Interviewer: The target is an HTH merR-type domain-containing protein from bacteria.

Target sequence: MKIGELSQRTRTPTKTIRYYEEIGVLPVPERAPNGYRDYLEDAVDRLAFVREAQATGLTLTEIASILDLRSQGEATCHHVIDLLERHLTAIDRHLKTLRQTRRQLVTLTDRARSLDPAQCRDPNRCQTIAGGLERKTPNDGRHLHTTPGHHH

Starting minibinder: GRSADELLEEIRRRLDEAGDSMSLEEALQVLREAFREFDFHDDDDDDEEAEEEFRRLFRESLRLFREFARRLGVSEDEANLLQSQLEQFVFQQ

Here is the predicted structure of the unmutated complex.
Amino acid sequence: MKIGELSQRTRTPTKTIRYYEEIGVLPVPERAPNGYRDYLEDAVDRLAFVREAQATGLTLTEIASILDLRSQGEATCHHVIDLLERHLTAIDRHLKTLRQTRRQLVTLTDRARSLDPAQCRDPNRCQTIAGGLERKTPNDGRHLHTTPGHHH
Amino acid sequence: GRSADELLEEIRRRLDEAGDSMSLEEALQVLREAFREFDFHDDDDDDEEAEEEFRRLFRESLRLFREFARRLGVSEDEANLLQSQLEQFVFQQ
């Protein structure tokens, strides 16, 4: 099939397909007698695998190395396991960062709740969000928020 | 949209000016903003020059991102995770 048909069937832009060929994620197709790229049906399955693997957070280089190892059999899967374990470790570090951010947000939320409760009962007066607690207060209308970057 | 050269120079400027005050996650956002400003015309499938300009923008932006990650002392594995997020933004829609 031509690149345009592959693109439509896989919902993958032609510029993406050509980049995947450049970096080795997709093998370079044979040329038809008229000089166009001629993709086989296995290209559809390969692009589906790439899409799924990217959704788990692997880089295209990591995906290329996995695809190379699939031709070597199961006895050589240690590289794949090592990549997945490194990926899990990186996710765990991000989770720690997100937990720290969440704790900071809880503190800010508790401070906002300790402000005048009457201001939070009026949707035009609860200005805790838009631009920081100590600067100004968005709002709404003429009413003062406890700083920009908050509403409600 | 803006050309690849204009966007690469802006990325370089913002990363250089930030020094250590910008996290790698913030640097990723700088790159995402640049790719939004590069006008993707998906209906222009026959323009080899536009496709090569796009691929050059991505390759060079990634090089700048990885250099910045090394300057911050971020682990290769963490930089790979954030690079994957950029790749999903750029290539998966």

All structures and binding outcomes discussed here are computed predictions rather than measurements.

The first round changes the binder's E to D at position 25 and Q to L at position 92. What do the old residues touch?

Designer: E25 grazes target H94, while Q92, in the binder's tail, hydrogen-bonds to target Y20, R51 and Q54. The pair scores above the start and becomes the working design. D25 still grazes H94, and L92 gives up those bonds but rests against R51 and Q54. Nonpolar contact may suffice here, though neither edit is tested alone.

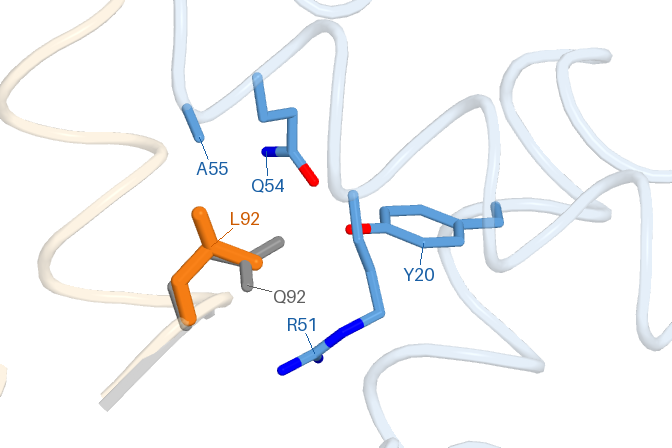
Q to L at position 92 near target Y20, R51, Q54 and A55, with the old side chain gray, the new one orange and target residues blue. Each close-up shows one of several predicted models, with close polar atoms joined by dashes; some don't hold up in repeat predictions, and the text doesn't count them.

Interviewer: What about E to D at position 87?

Designer: E87, on binder helix 4, lies against target T59 and L60 and hydrogen-bonds to L60's backbone. The edit comes out behind in the prediction. D87 keeps the bond but loses T59, suggesting that glutamate's extra length matters.

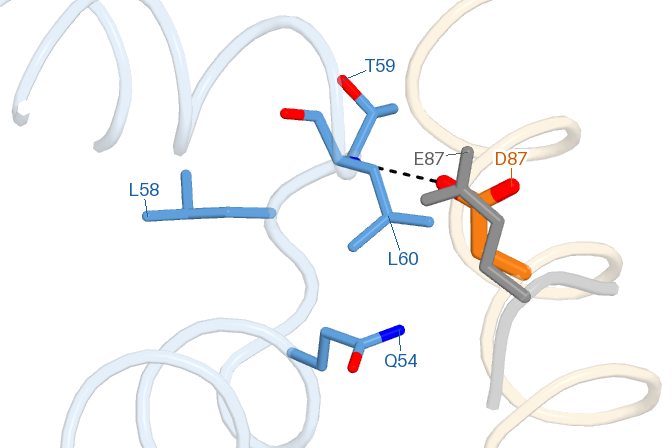
E to D at position 87, beside target T59 and L60.

Interviewer: Next come D to N at position 45, F to L at 54 and L to K at 82.

Designer: Binder D45 makes a backbone hydrogen bond with target R18, F54 leans on target K15, and L82 brushes H94. The combination scores far below the working design, with no reliable placement on the target. Blame cannot be divided among the edits.

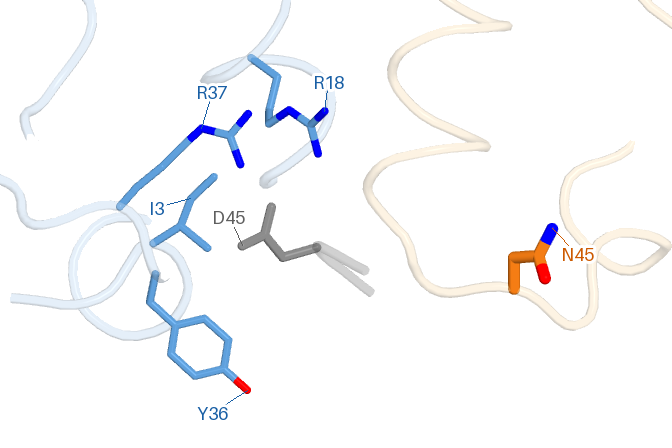
D to N at position 45, overlaid on the earlier pose near target R18, Y36 and R37.

Interviewer: And F to V at position 58?

Designer: F58, on binder helix 3, sits against target Y19. Valine is predicted to be very damaging, leaving the binding arrangement uncertain. Its branching close to the backbone may suit this helix poorly.

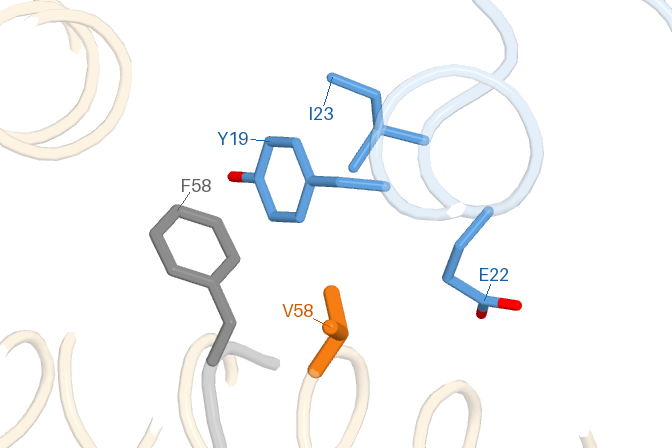
F to V at position 58, near target Y19, E22 and I23.

Interviewer: How does E to I at position 78 fare?

Designer: E78, on binder helix 4, touches and hydrogen-bonds to target H94. The variant underperforms badly in silico and finds no convincing orientation. Isoleucine's side chain cannot make that bond, which may explain the loss.

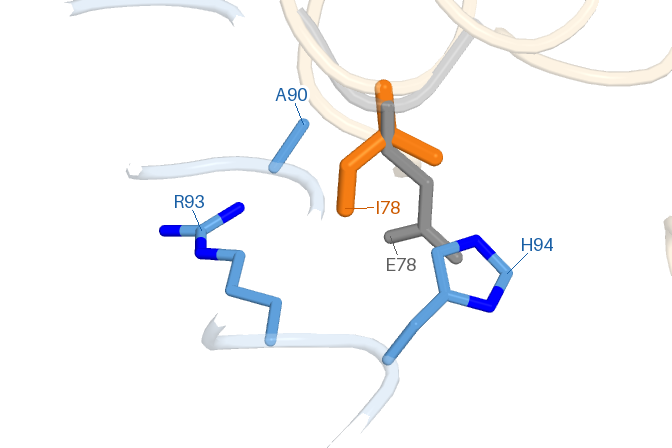
E to I at position 78, overlaid on the earlier pose near target A90, R93 and H94.

Interviewer: What happens with F to Y at position 91?

Designer: Binder F91 nestles among target T16, Y19, Y20 and L60. Tyrosine comes out far behind in the prediction, without a dependable docked structure. Its added hydroxyl probably lacks room or a partner in this largely nonpolar pocket.

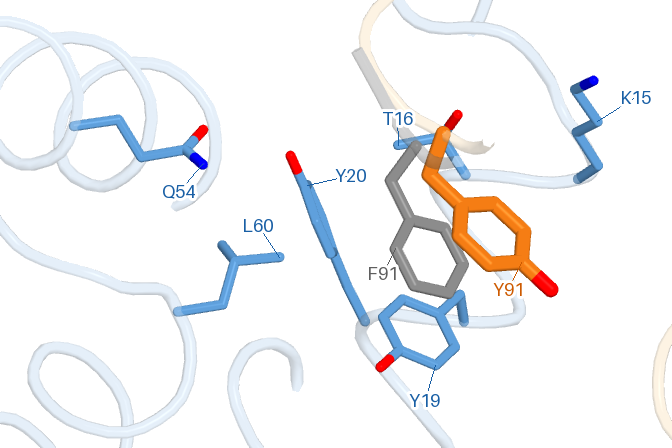
F to Y at position 91, among target T16, Y19, Y20 and L60.

Interviewer: Now F to A at position 58?

Designer: This again replaces the ring against target Y19. Alanine is predicted to be advantageous and joins the working design. A58 still touches Y19, while binder Q88 gains a hydrogen bond to target A55's backbone, F91 gains a backbone bond with R51, and L92 reaches A55. A small, helix-friendly residue may let the binder settle better than either phenylalanine or valine does.

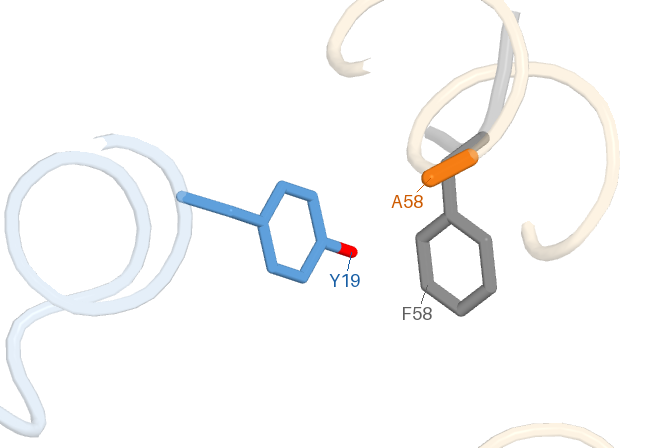
F to A at position 58, beside target Y19.

Interviewer: What of F to M at position 35, D to H at 45 and A to L at 50?

Designer: None of these binder residues holds a steady contact with the target at this stage. Together the edits score far below the working design, and the complex cannot be modelled with confidence. Contacts don't explain this; the binder's own fold might be disturbed.

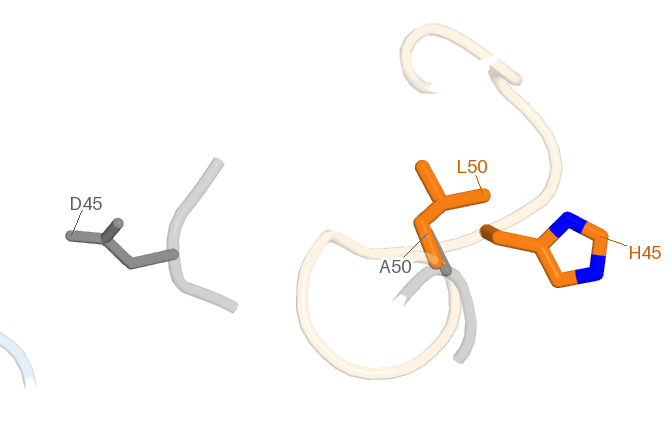
D to H at position 45 and A to L at 50, overlaid on the earlier pose with no target residue close enough to draw.

Interviewer: And D to K at position 20?

Designer: D20 lies in a binder loop, without lasting target contact. The charge reversal is predicted to be very damaging. K20 makes no steady contact either; elsewhere, binder N80 leaves target T59 and binder E51 meets R18. Those shifts hardly account for so large a drop.

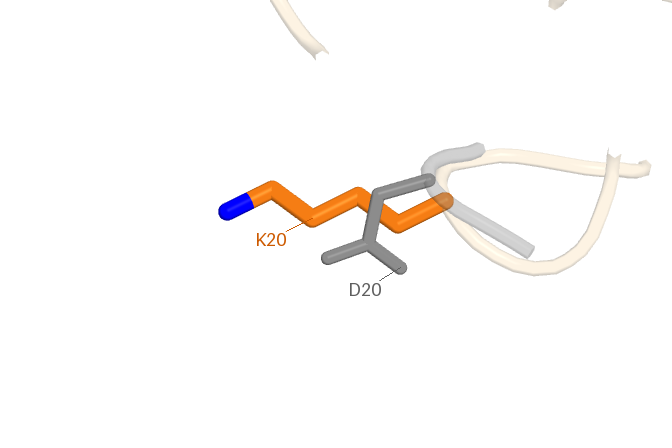
D to K at position 20, with no target residue close enough to draw.

Interviewer: Take E to D at position 51, L to F at 82 and S to G at 84.

Designer: Binder E51 hydrogen-bonds to target T14 and touches K15, L82 rests on H94, and S84 bonds to G57's backbone while touching T59. The set underperforms heavily in silico. The binder shifts, with D51 forming salt bridges to target R18 and R37 instead. F82 keeps H94, but G84 only skims G57 and T59. Losing the original hydrogen bonds may outweigh the new charge pairs.

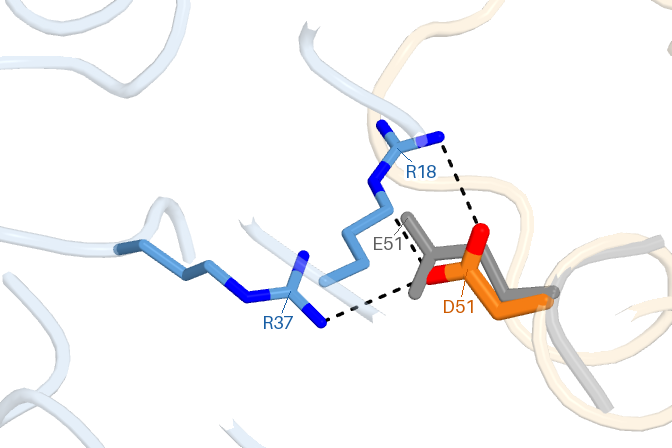
E to D at position 51 near target R18 and R37, with the old binder overlaid on the new pose.

Interviewer: How about A to V at position 58 with S to Q at 75?

Designer: Binder A58 contacts target Y19, and S75, in a loop, grazes R93. The pair scores far below the working design. Both contacts persist and binder D77 gains a salt bridge to R93, but the hydrogen bonds from binder E51 to T14 and E78 to H94 disappear. Valine is the likelier cause, given its earlier result alone.

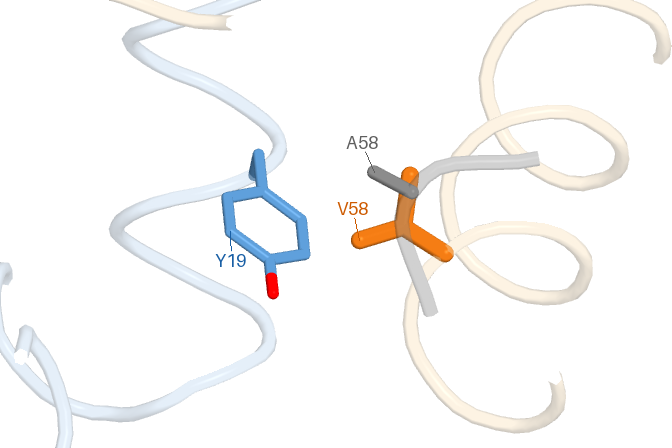
A to V at position 58, beside target Y19.

Interviewer: What does V to K at position 74 do?

Designer: V74 is a binder loop residue with no persistent target partner. Lysine comes out far behind in the prediction, and no trustworthy binding mode emerges. Contacts offer no explanation, though valine may help support the binder's fold.

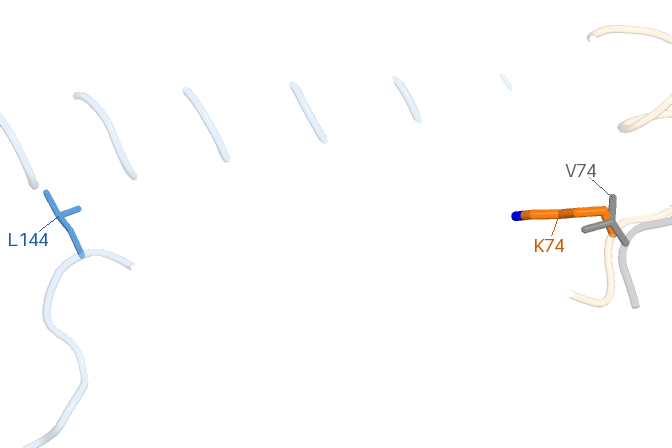
V to K at position 74, with target L144 drawn.

Interviewer: And V to L at position 74 with E to R at 87?

Designer: Binder V74 has no steady target contact, whereas E87 holds T59 and L60. This variant also underperforms badly in silico, its placement unresolved. Arginine cannot accept a backbone hydrogen bond as glutamate can, but the leucine could also contribute.

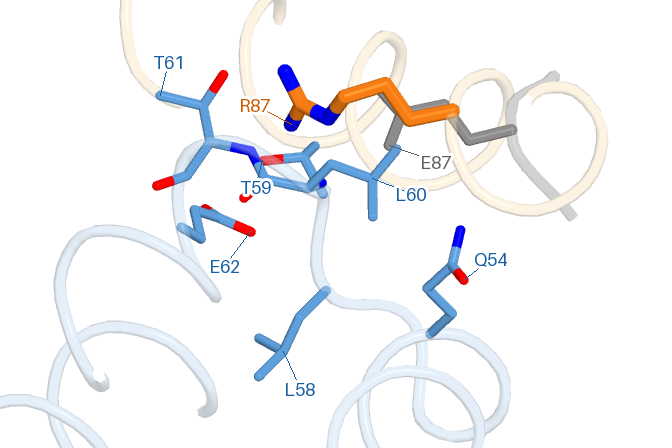
E to R at position 87, overlaid on the earlier pose near target T59 and L60.

Interviewer: Suppose E to D at position 51 accompanies V to K at 74.

Designer: Binder E51 engages target T14 and K15, while V74 has no regular partner. The pairing is predicted to be very damaging. The binder moves, D51 forms salt bridges with target R18, R31 and R37, and binder R55 leaves Y19. K74 gains no steady contact. Since lysine does badly alone, aspartate's share is unclear.

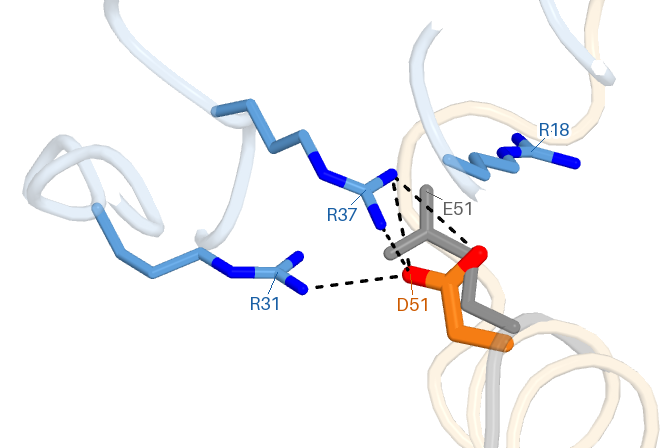
E to D at position 51 near target R18, R31 and R37, with the old binder overlaid on the new pose.

Interviewer: Next are D to L at position 39, D to F at 42 and L to I at 62.

Designer: Binder D39, on helix 2, and D42, in the following loop, have no steady target contacts here; L62 brushes Y19. The trio scores above the working design and replaces it. F42 now lies against target K15, which binder F40 releases. L39 grazes K15, and I62 still brushes Y19. Covering lysine's hydrocarbon stem may help, though no edit earns individual credit.

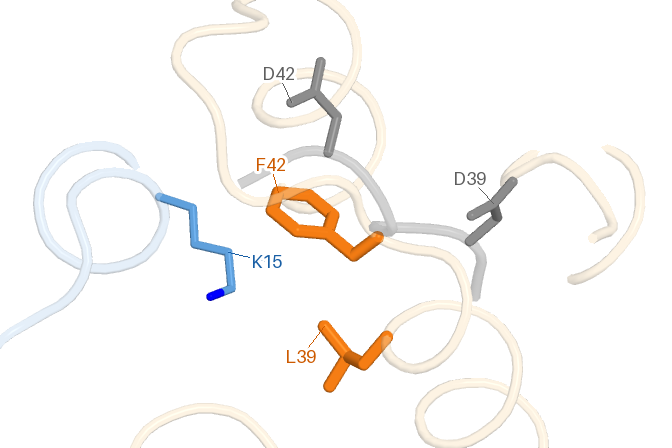
D to F at position 42 and D to L at 39 near target K15, with the old binder overlaid on the new pose.

Interviewer: And E to R at position 51, F to Y at 54 and Q to Y at 88?

Designer: Binder E51 bonds to target T14, F54 leans on K15, and Q88 bonds to the backbones of Q54 and A55. The set comes out far behind in the prediction. R51 loses T14 and puts positive charge near target R18. Y54 retains K15, but Y88 loses its hydrogen bonds and binder L92 leaves A55. Repulsion and lost bonds plausibly both contribute.

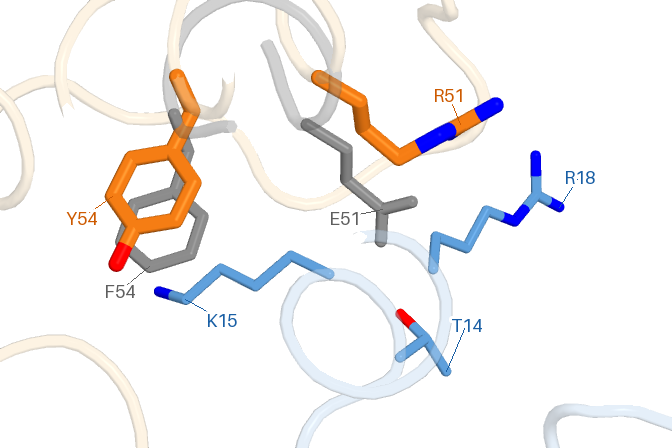
E to R at position 51 and F to Y at 54, near target T14, K15 and R18.

Interviewer: Which design is best overall?

Designer: The one carrying D25, L39, F42, A58, I62 and L92. It scores far above the start, with a confidently predicted interface.

Final sequence: GRSADELLEEIRRRLDEAGDSMSLDEALQVLREAFREFLFHFDDDDDEEAEEEFRRLARESIRLFREFARRLGVSEDEANLLQSQLEQFVFLQ

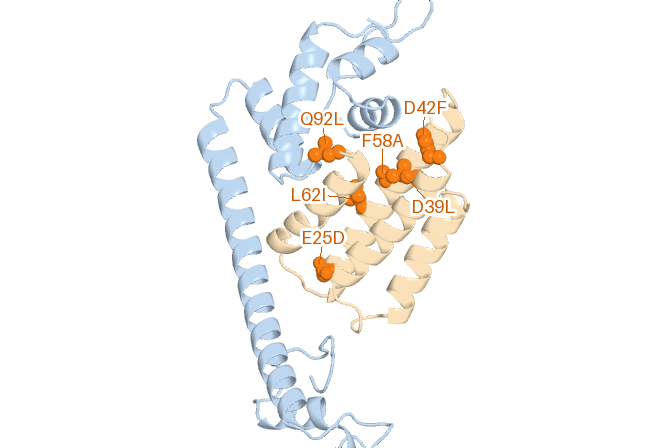
The final complex, with the target pale blue, the binder pale orange and side chains differing from the start as orange spheres.

Interviewer: What does this target want from a binder?

Designer: The predictions favor an interface carried by helices 3 and 4. On helix 3, they favor small A58 against target Y19. The best model also has E51 bonding to T14, E48 pairing with R18, R55 and R59 pairing with E22, and F54 joining the loop's F42 against K15.

On helix 4, they favor E78 bonding to target H94, full-length E87 at T59 and L60, and F91 among T16, Y19 and L60. Binder S84 and Q88 supply hydrogen bonds to the target's backbone, while L81 and L92 add nonpolar contact.

They argue against valine at binder position 58, isoleucine at 78, aspartate at 87, tyrosine at 91, and lysine at 20 or 74, even though those last positions lack steady target contacts. Evidence from grouped edits also cautions against trading the original hydrogen bonds for salt bridges that come with a shifted binder.